Tuning a minibinder for a response regulator receiver domain

Our target comes from a Bacteroidota response regulator receiver domain-containing protein: MKKVLLIEDDAPLCLLLEKILKNTCEIFIINDGMEAWSWLTDGNTPDLIISDLKLPNLDGIELLENLSNSGLFTNIPVIVLSGYEDGSKRRRCLELGAFTYLLKPFDPQSLVTEVDRALAFRKENLLVN

We start from this 63-residue minibinder: SRIIDAFREEYGQTLLDIFRDVFEEIYKQAGGDKDKIREKIEARSHIMVPPAVELLMEFLDEL

This is the structural model for those sequences.
């Protein structure tokens, strides 16, 4: 079963996403960007990261910067969730290697579609490498 | 309820059941206080699409 790291500090949104994905994915929820980074550097390797941009202690752009600077995480797709319509944040996330950028509010079915696409991308990259 | 029936028809029973679980979480956070539940639903109107917000408000009205 695919492992998804969800980095989000809103409990009702965490519950929604966990319930939508639980039948196809094992969900690990962390509410803090620095804690999420520590979890990754402790040797935990998810198949997909879903991250909010607005997080305590280490924000989602800073997290993406850390991921992009490390060779250990270059094959892990990242889906960014954000309330920022500002195209500069979207462009920055994509430049840092985010798989996709979803604006809040988002349609839950659209999120499922992007998760499926990201996991398929991950699988193909692992097979080629 | 017409709102619940419309949501089920458009989005299906599975997603409807998930939003009932989301409502229960909000209910627990608010300690069952209807005014606080409404406030928490309204605070998330910029995170959730309007049909989901409308559904959560209908669940509140069922209390």
């Amino acid at each position: 079963m695919k492992k998804v790291l969800l980095i989000e500090d809103d409990a009702p949104l965490c519950l929604l996403l966990e319930k939508i994905l639980k039948n196809t994915c094992e969900i690990f929820i962390i509410n803090d960007g620095m804690e999420a980074w520590s979890w990754l550097t402790d040797g935990n390797t998810p198949d997909l990261i879903i991250s909010d941009l607005k997080l305590p202690n280490l924000d989602g752009i800073e997290l993406l910067e850390n991921l992009s600077n490390s060779g250990l995480f270059t094959n892990i797709p990242v889906i960014v969730l954000s309330g920022y319509e500002d195209g500069s944040k979207r462009r920055r996330c994509l430049e840092l290697g985010a798989f996709t950028y979803l604006l809040k509010p988002f349609d839950p079915q659209s999120l499922v579609t992007e998760v499926d696409r990201a996991l398929a991308f991950r699988k193909e990259n692992l097979l080629v490498n | 309820s017409r709102i619940i029936d419309a949501f089920r028809e458009e989005y299906g029973q599975t997603l409807l059941d998930i939003f009932r679980d989301v409502f229960e979480e909000i209910y627990k956070q608010a300690g069952g206080d209807k005014d606080k539940i409404r406030e928490k639903i309204e605070a998330r109107s910029h995170i959730m699409v309007p049909p989901a917000v409308e559904l959560l408000m209908e669940f509140l009205d069922e209390l």

The site on the target combines helical residues P12, L13, L15, L16, K19, I20, K22, P108, Q109 and V112 with loop residues D10 and K104 through D107. Every structure and effect here comes from a prediction model, and real binding may differ. Each trial mutates the template, meaning the best design so far. The starting design has no reliable placement on the target, so we begin without contacts to guide us.

Trial 1. We begin in the binder's second helix with V22I, which is expected to make little difference. Isoleucine adds just one carbon, and the placement remains uncertain, so we keep the starting template.

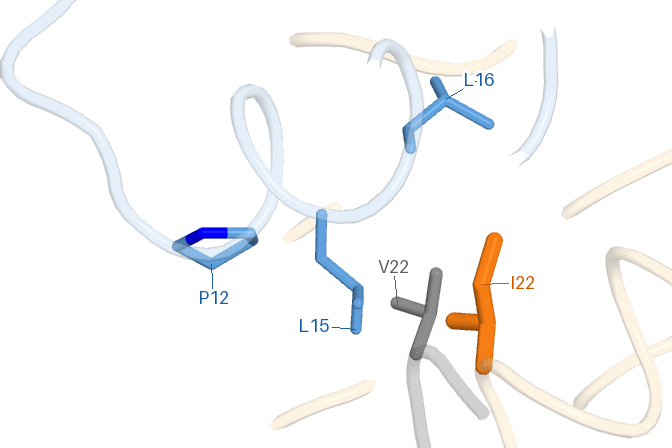
V22I is shown by target P12, L15 and L16, with the old side chain gray, the new one orange and target residues blue. Only one of the repeated predictions is pictured each time, with dashes for its possible hydrogen bonds; only those that persist from model to model count as bonds in the text.

Trial 2. I18L, in the same helix, is expected to hurt. The side chain keeps its size and moves its branch, but neither version docks convincingly, so contacts cannot tell us why.

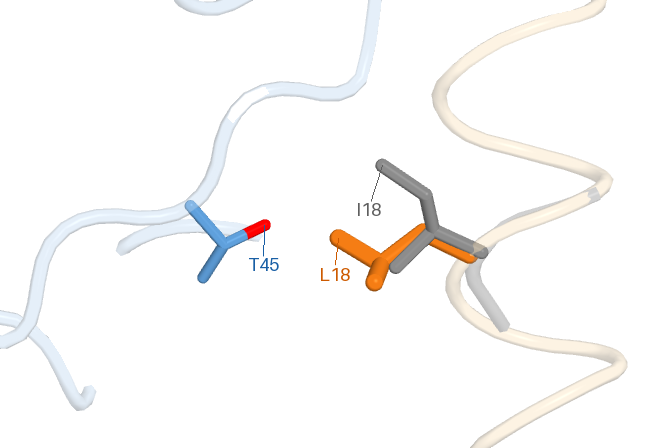
I18L appears with target T45, the old binder overlaid on the new pose.

Trial 3. Together, D21H, V22W and H46F are predicted to hurt. They remove a charge and add aromatic bulk across the second and third helices, without settling the binder on the target.

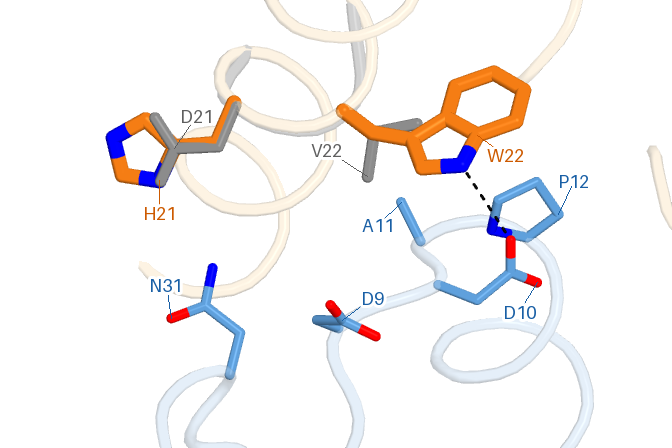
V22W and D21H appear with target D9, D10 and P12, the old binder overlaid on the new pose.

Trial 4. Next come F19L and E25N, and the expected effect is harmful. The second helix gives up a ring and a charge, with no dependable contacts to interpret.

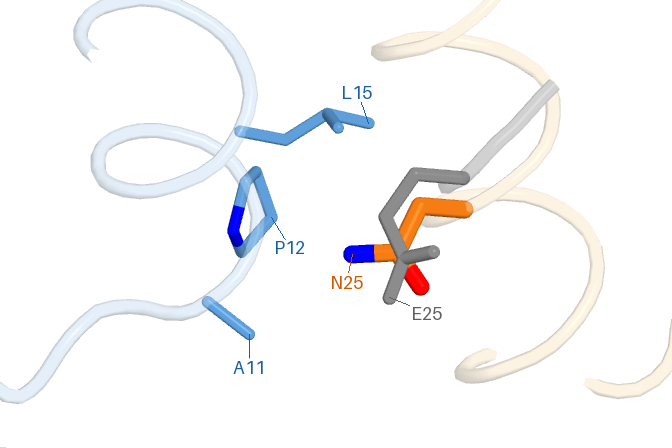
E25N is shown with target A11, P12 and L15.

Trial 5. Pairing I18E with D21Y should hurt. In effect, a negative charge moves one helical turn onto a formerly nonpolar position, and the docking stays unresolved.

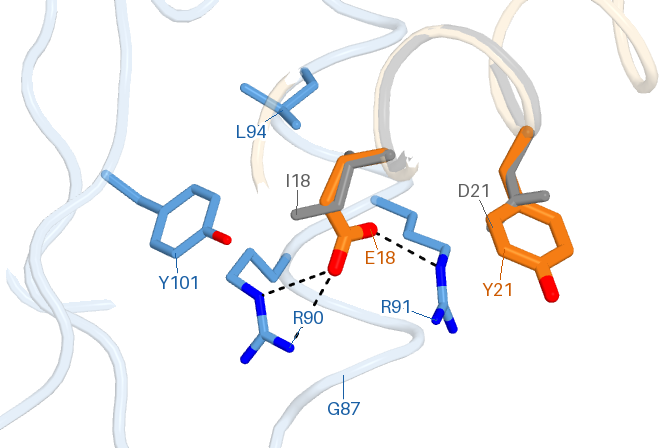
I18E and D21Y appear with target R90, R91 and L94, the old binder overlaid on the new pose.

Trial 6. We expect F19H, I26N and I47H to hurt. Three hydrophobic side chains turn polar, which might weaken the fold or a potential binding face, though no trustworthy pose confirms either.

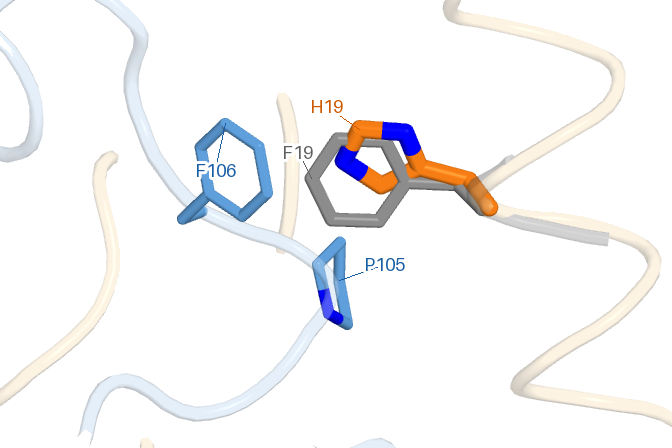
F19H appears with target P105 and F106, the old binder overlaid on the new pose.

Trial 7. F19M with Q29F is expected to hurt. The second helix loses a ring at one position and gains one farther along, still without a clear place to dock.

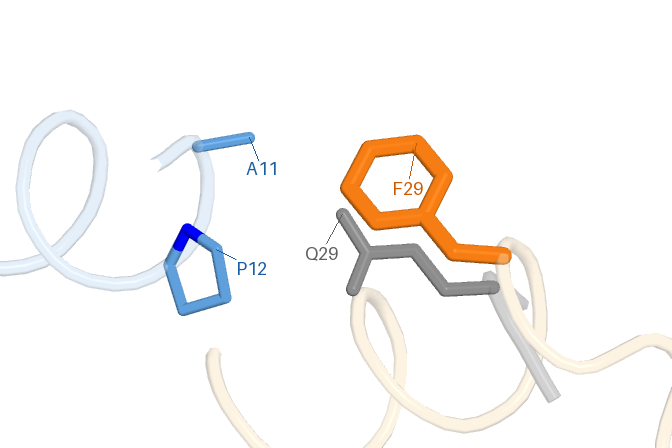
Q29F is shown with target A11 and P12.

Trial 8. For I26V, the forecast is essentially neutral. Trimming a carbon from the second helix leaves the placement in doubt, and the starting design remains our template.

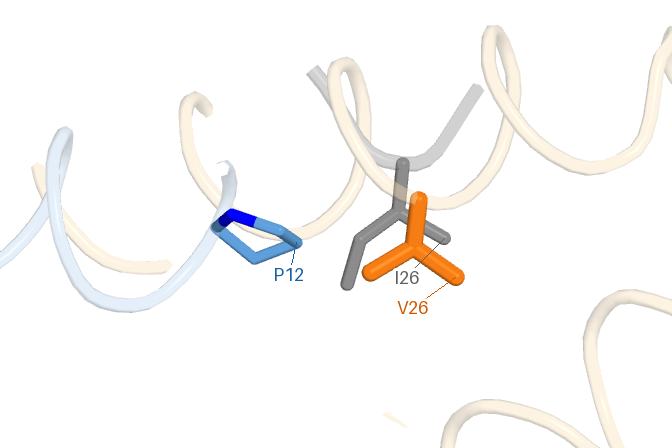
I26V is shown with target P12.

Trial 9. L15Q and D21F are predicted to hurt. One second-helix position becomes polar and another hydrophobic, but without a credible interface we cannot assign the cost.

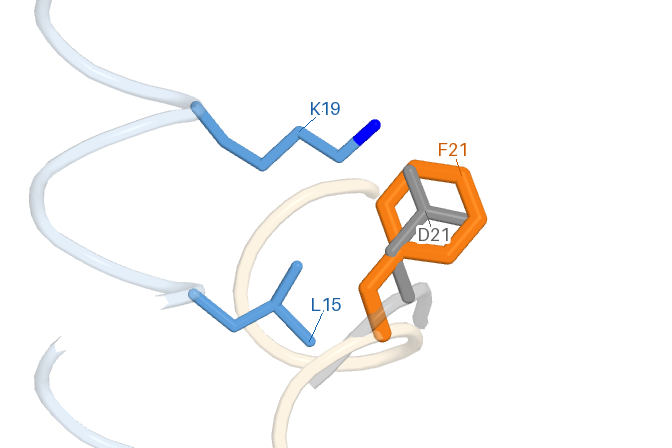
D21F is shown with target L15 and K19.

Trial 10. I47F and M48L are expected to help greatly, and both enter the template. Now we have a defined pose. Binder F47, at the end of the third helix, nestles among target P12, L13, L16, K104 and F106, and forms a backbone-to-backbone hydrogen bond with F106. In the following loop, binder L48 only grazes target L16, P105 and F106. The broad ring plausibly anchors the binder in this mostly nonpolar pocket, although this trial cannot separate the two mutations.

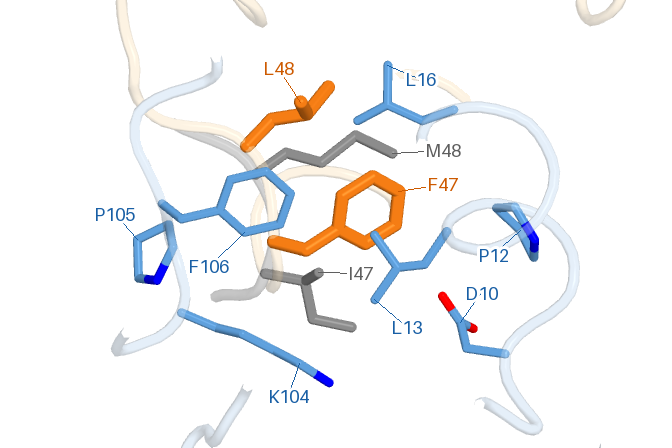
I47F and M48L are shown with target P12, L13, L16 and K104 through F106.

Trial 11. T14F should help, and we carry it forward. The small, polar threonine in the second helix has no lasting target contact, whereas phenylalanine reaches target I20. Binder L15 now rests against I20 too, so the gain probably comes from covering that hydrophobic side chain.

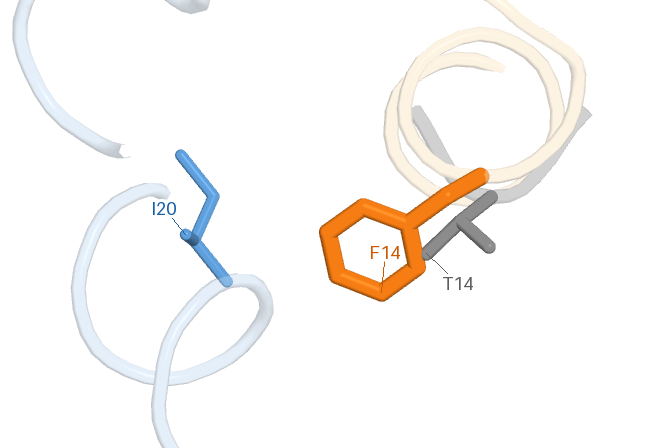
T14F is shown with target I20.

Trial 12. F14A with L48H is expected to hurt badly. Alanine removes the ring lying on target I20, while histidine puts a polar group where leucine skims target L16, P105 and F106. The pose becomes unreliable, and either mutation could be responsible.

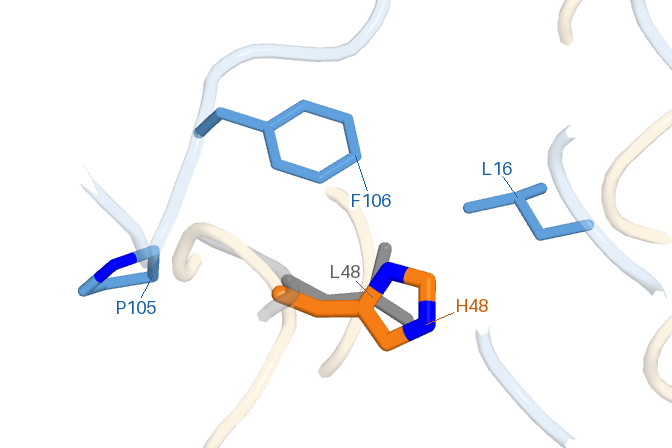
L48H appears with target L16, P105 and F106, the variant overlaid on the earlier design's pose.

Trial 13. We expect S45M, H46L and F47W to hurt severely. In the template's third helix, S45 brushes target P105, H46 hydrogen bonds to target D10, and F47 fills the pocket. The variant has no dependable placement. Tryptophan may be too large, and leucine lacks histidine's polar side chain, but the effects are entangled.

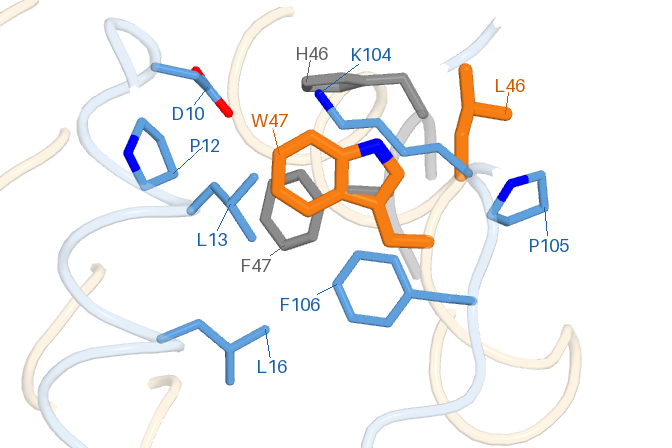
F47W and H46L are shown with target D10, P12, L13 and F106.

Trial 14. The reversion F47I, on its own, is predicted to hurt greatly. Isoleucine keeps target P12 and L13 but loses L16, K104 and F106, including the backbone hydrogen bond. Elsewhere, binder L15 leaves target I20, and binder V49 leaves target P105. This isolates the value of F47: a shorter, branched side chain apparently cannot span the pocket from helix to loop.

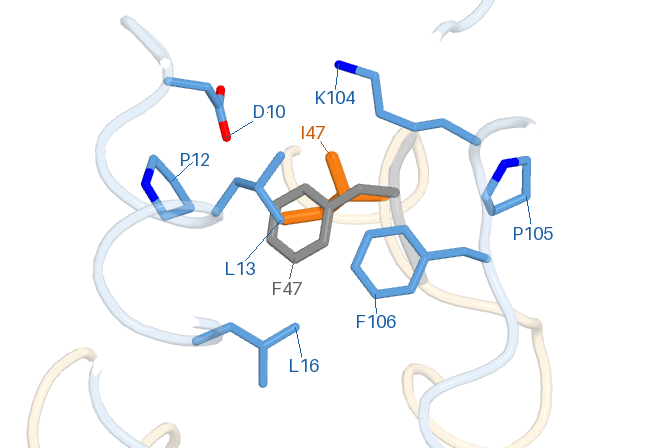
F47I is shown with target P12, L13, L16, K104 and F106.

Trial 15. L15M and F47Y should hurt a great deal. Tyrosine keeps most pocket contacts but loses target P12, while methionine holds target I20 and P108 but loses Q109. Binder F14 also leaves I20, and binder E25 trades packing on target L15 for a salt bridge with target K19. The added hydroxyl may suit the pocket poorly, though methionine could share the blame.

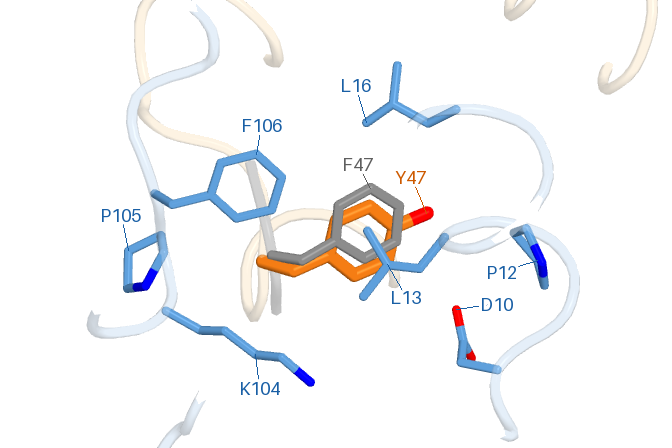
F47Y is shown with target P12, L13, L16, K104 and F106.

Trial 16. L15F and R44Y are expected to help, giving us a new template. Binder F15 retains target I20, P108 and Q109 and extends to V112. In the third helix, Y44 lies on target P12, as arginine does before it. Binder E10 gains a backbone hydrogen bond to target Q109, and binder L48 settles on target L16, while binder F14 and V49 loosen from target I20 and P105, respectively. Either new ring might improve nonpolar coverage.

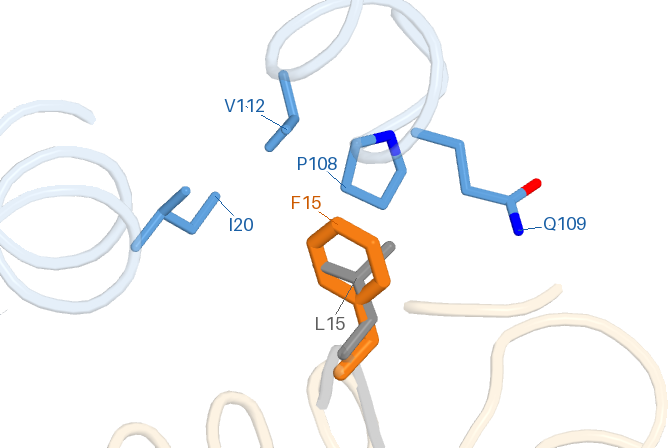
L15F is shown with target I20, P108, Q109 and V112.

Trial 17. With E10M and V49A, the expected effect is harmful. In the first helix, M10 loses the hydrogen bond and scarcely reaches target Q109. In the loop, A49 keeps its backbone bond to target F106 and its contact with D107, but no longer packs against F106, presumably because it is too short. Target P108 gains binder L48 as a partner but loses binder Y11.

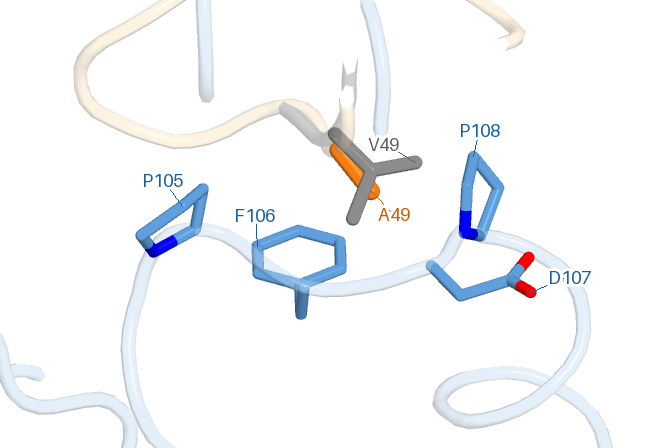
V49A is shown with target P105 through P108.

Trial 18. F14Y, F15I and I18L are predicted to hurt substantially. Binder Y14 makes only glancing contact with target I20 and V112, and L18 preserves the contacts with target K19 and I20. Binder I15, however, keeps only target P108, making it the likeliest culprit. Binder E10 also loses its bond to target Q109. New contacts from binder H46 to target D10 and from binder L48 to target F106 apparently cannot compensate.

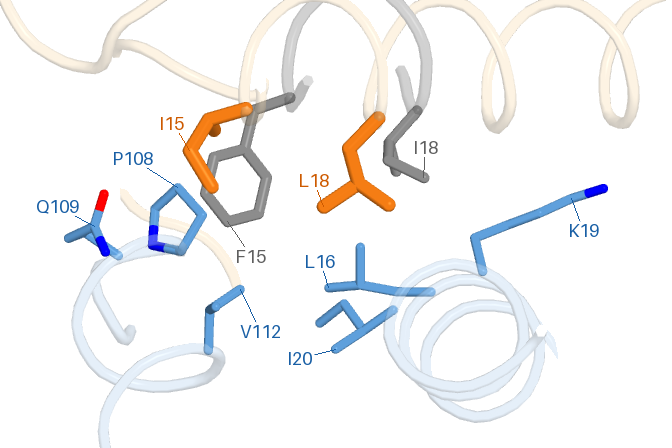
F15I and I18L are shown with target K19, I20, P108, Q109 and V112.

Trial 19. We expect F15L, I18V and Y44F to help, and all three are kept. Binder L15 holds target P108 and Q109 but releases I20 and V112. Binder V18 still meets target K19 and I20, and F44 still covers target P12. Binder E10 loses its hydrogen bond, yet the second helix gains: F14 returns to target I20, V22 meets target L15, and D21 forms a salt bridge with target K22. Perhaps the smaller side chains let this helix sit more snugly, though no mutation earns the credit alone.

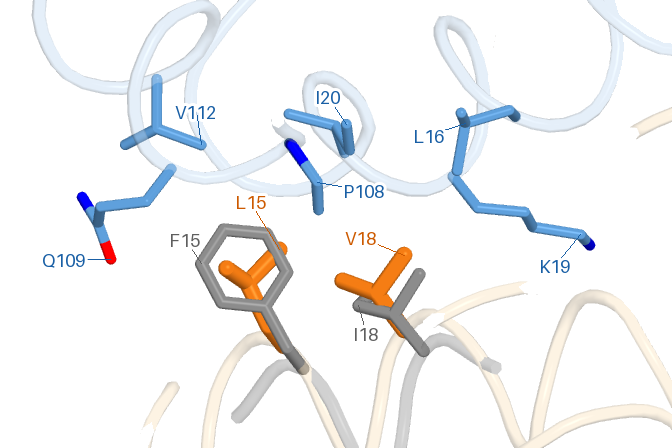
F15L and I18V are shown with target K19, I20, P108, Q109 and V112.

The best design carries T14F, I18V, R44F, I47F and M48L, and is predicted to bind far better than the start, with a confidently modelled interface: SRIIDAFREEYGQFLLDVFRDVFEEIYKQAGGDKDKIREKIEAFSHFLVPPAVELLMEFLDEL

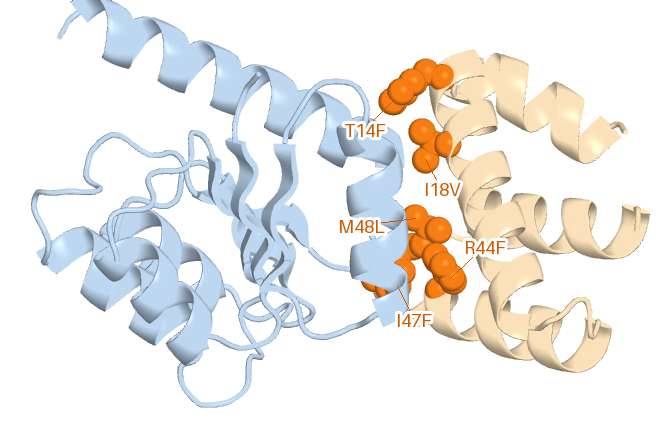
The whole final complex shows the target in pale blue, the binder in pale orange and side chains that differ from the start as orange spheres.

So what does this target want? Above all, the predictions favor phenylalanine at binder position 47, bridging target P12 and L13 to K104 and F106. Backbone hydrogen bonds from binder F47 and V49 hold target F106. Around them, the favored design puts an aromatic ring at 44, leucine at 48 and valine at 49.

They also favor a hydrophobic face on the binder's second helix. F14 covers target I20, while binder L15, V18, F19 and V22 spread over target L15, L16, K19, I20 and P108. Leucine and phenylalanine both appear at binder position 15 in improved designs, so the best size probably depends on its neighbors. Polar links sit at the edges, from binder Y11 to target D107 and from binder D21 to target K22.

The clearest thing to avoid is isoleucine at binder position 47. With less certainty, because they come in combinations, the predictions also disfavor tyrosine or tryptophan there, isoleucine or methionine at 15, histidine at 48, and alanine at 14 or 49.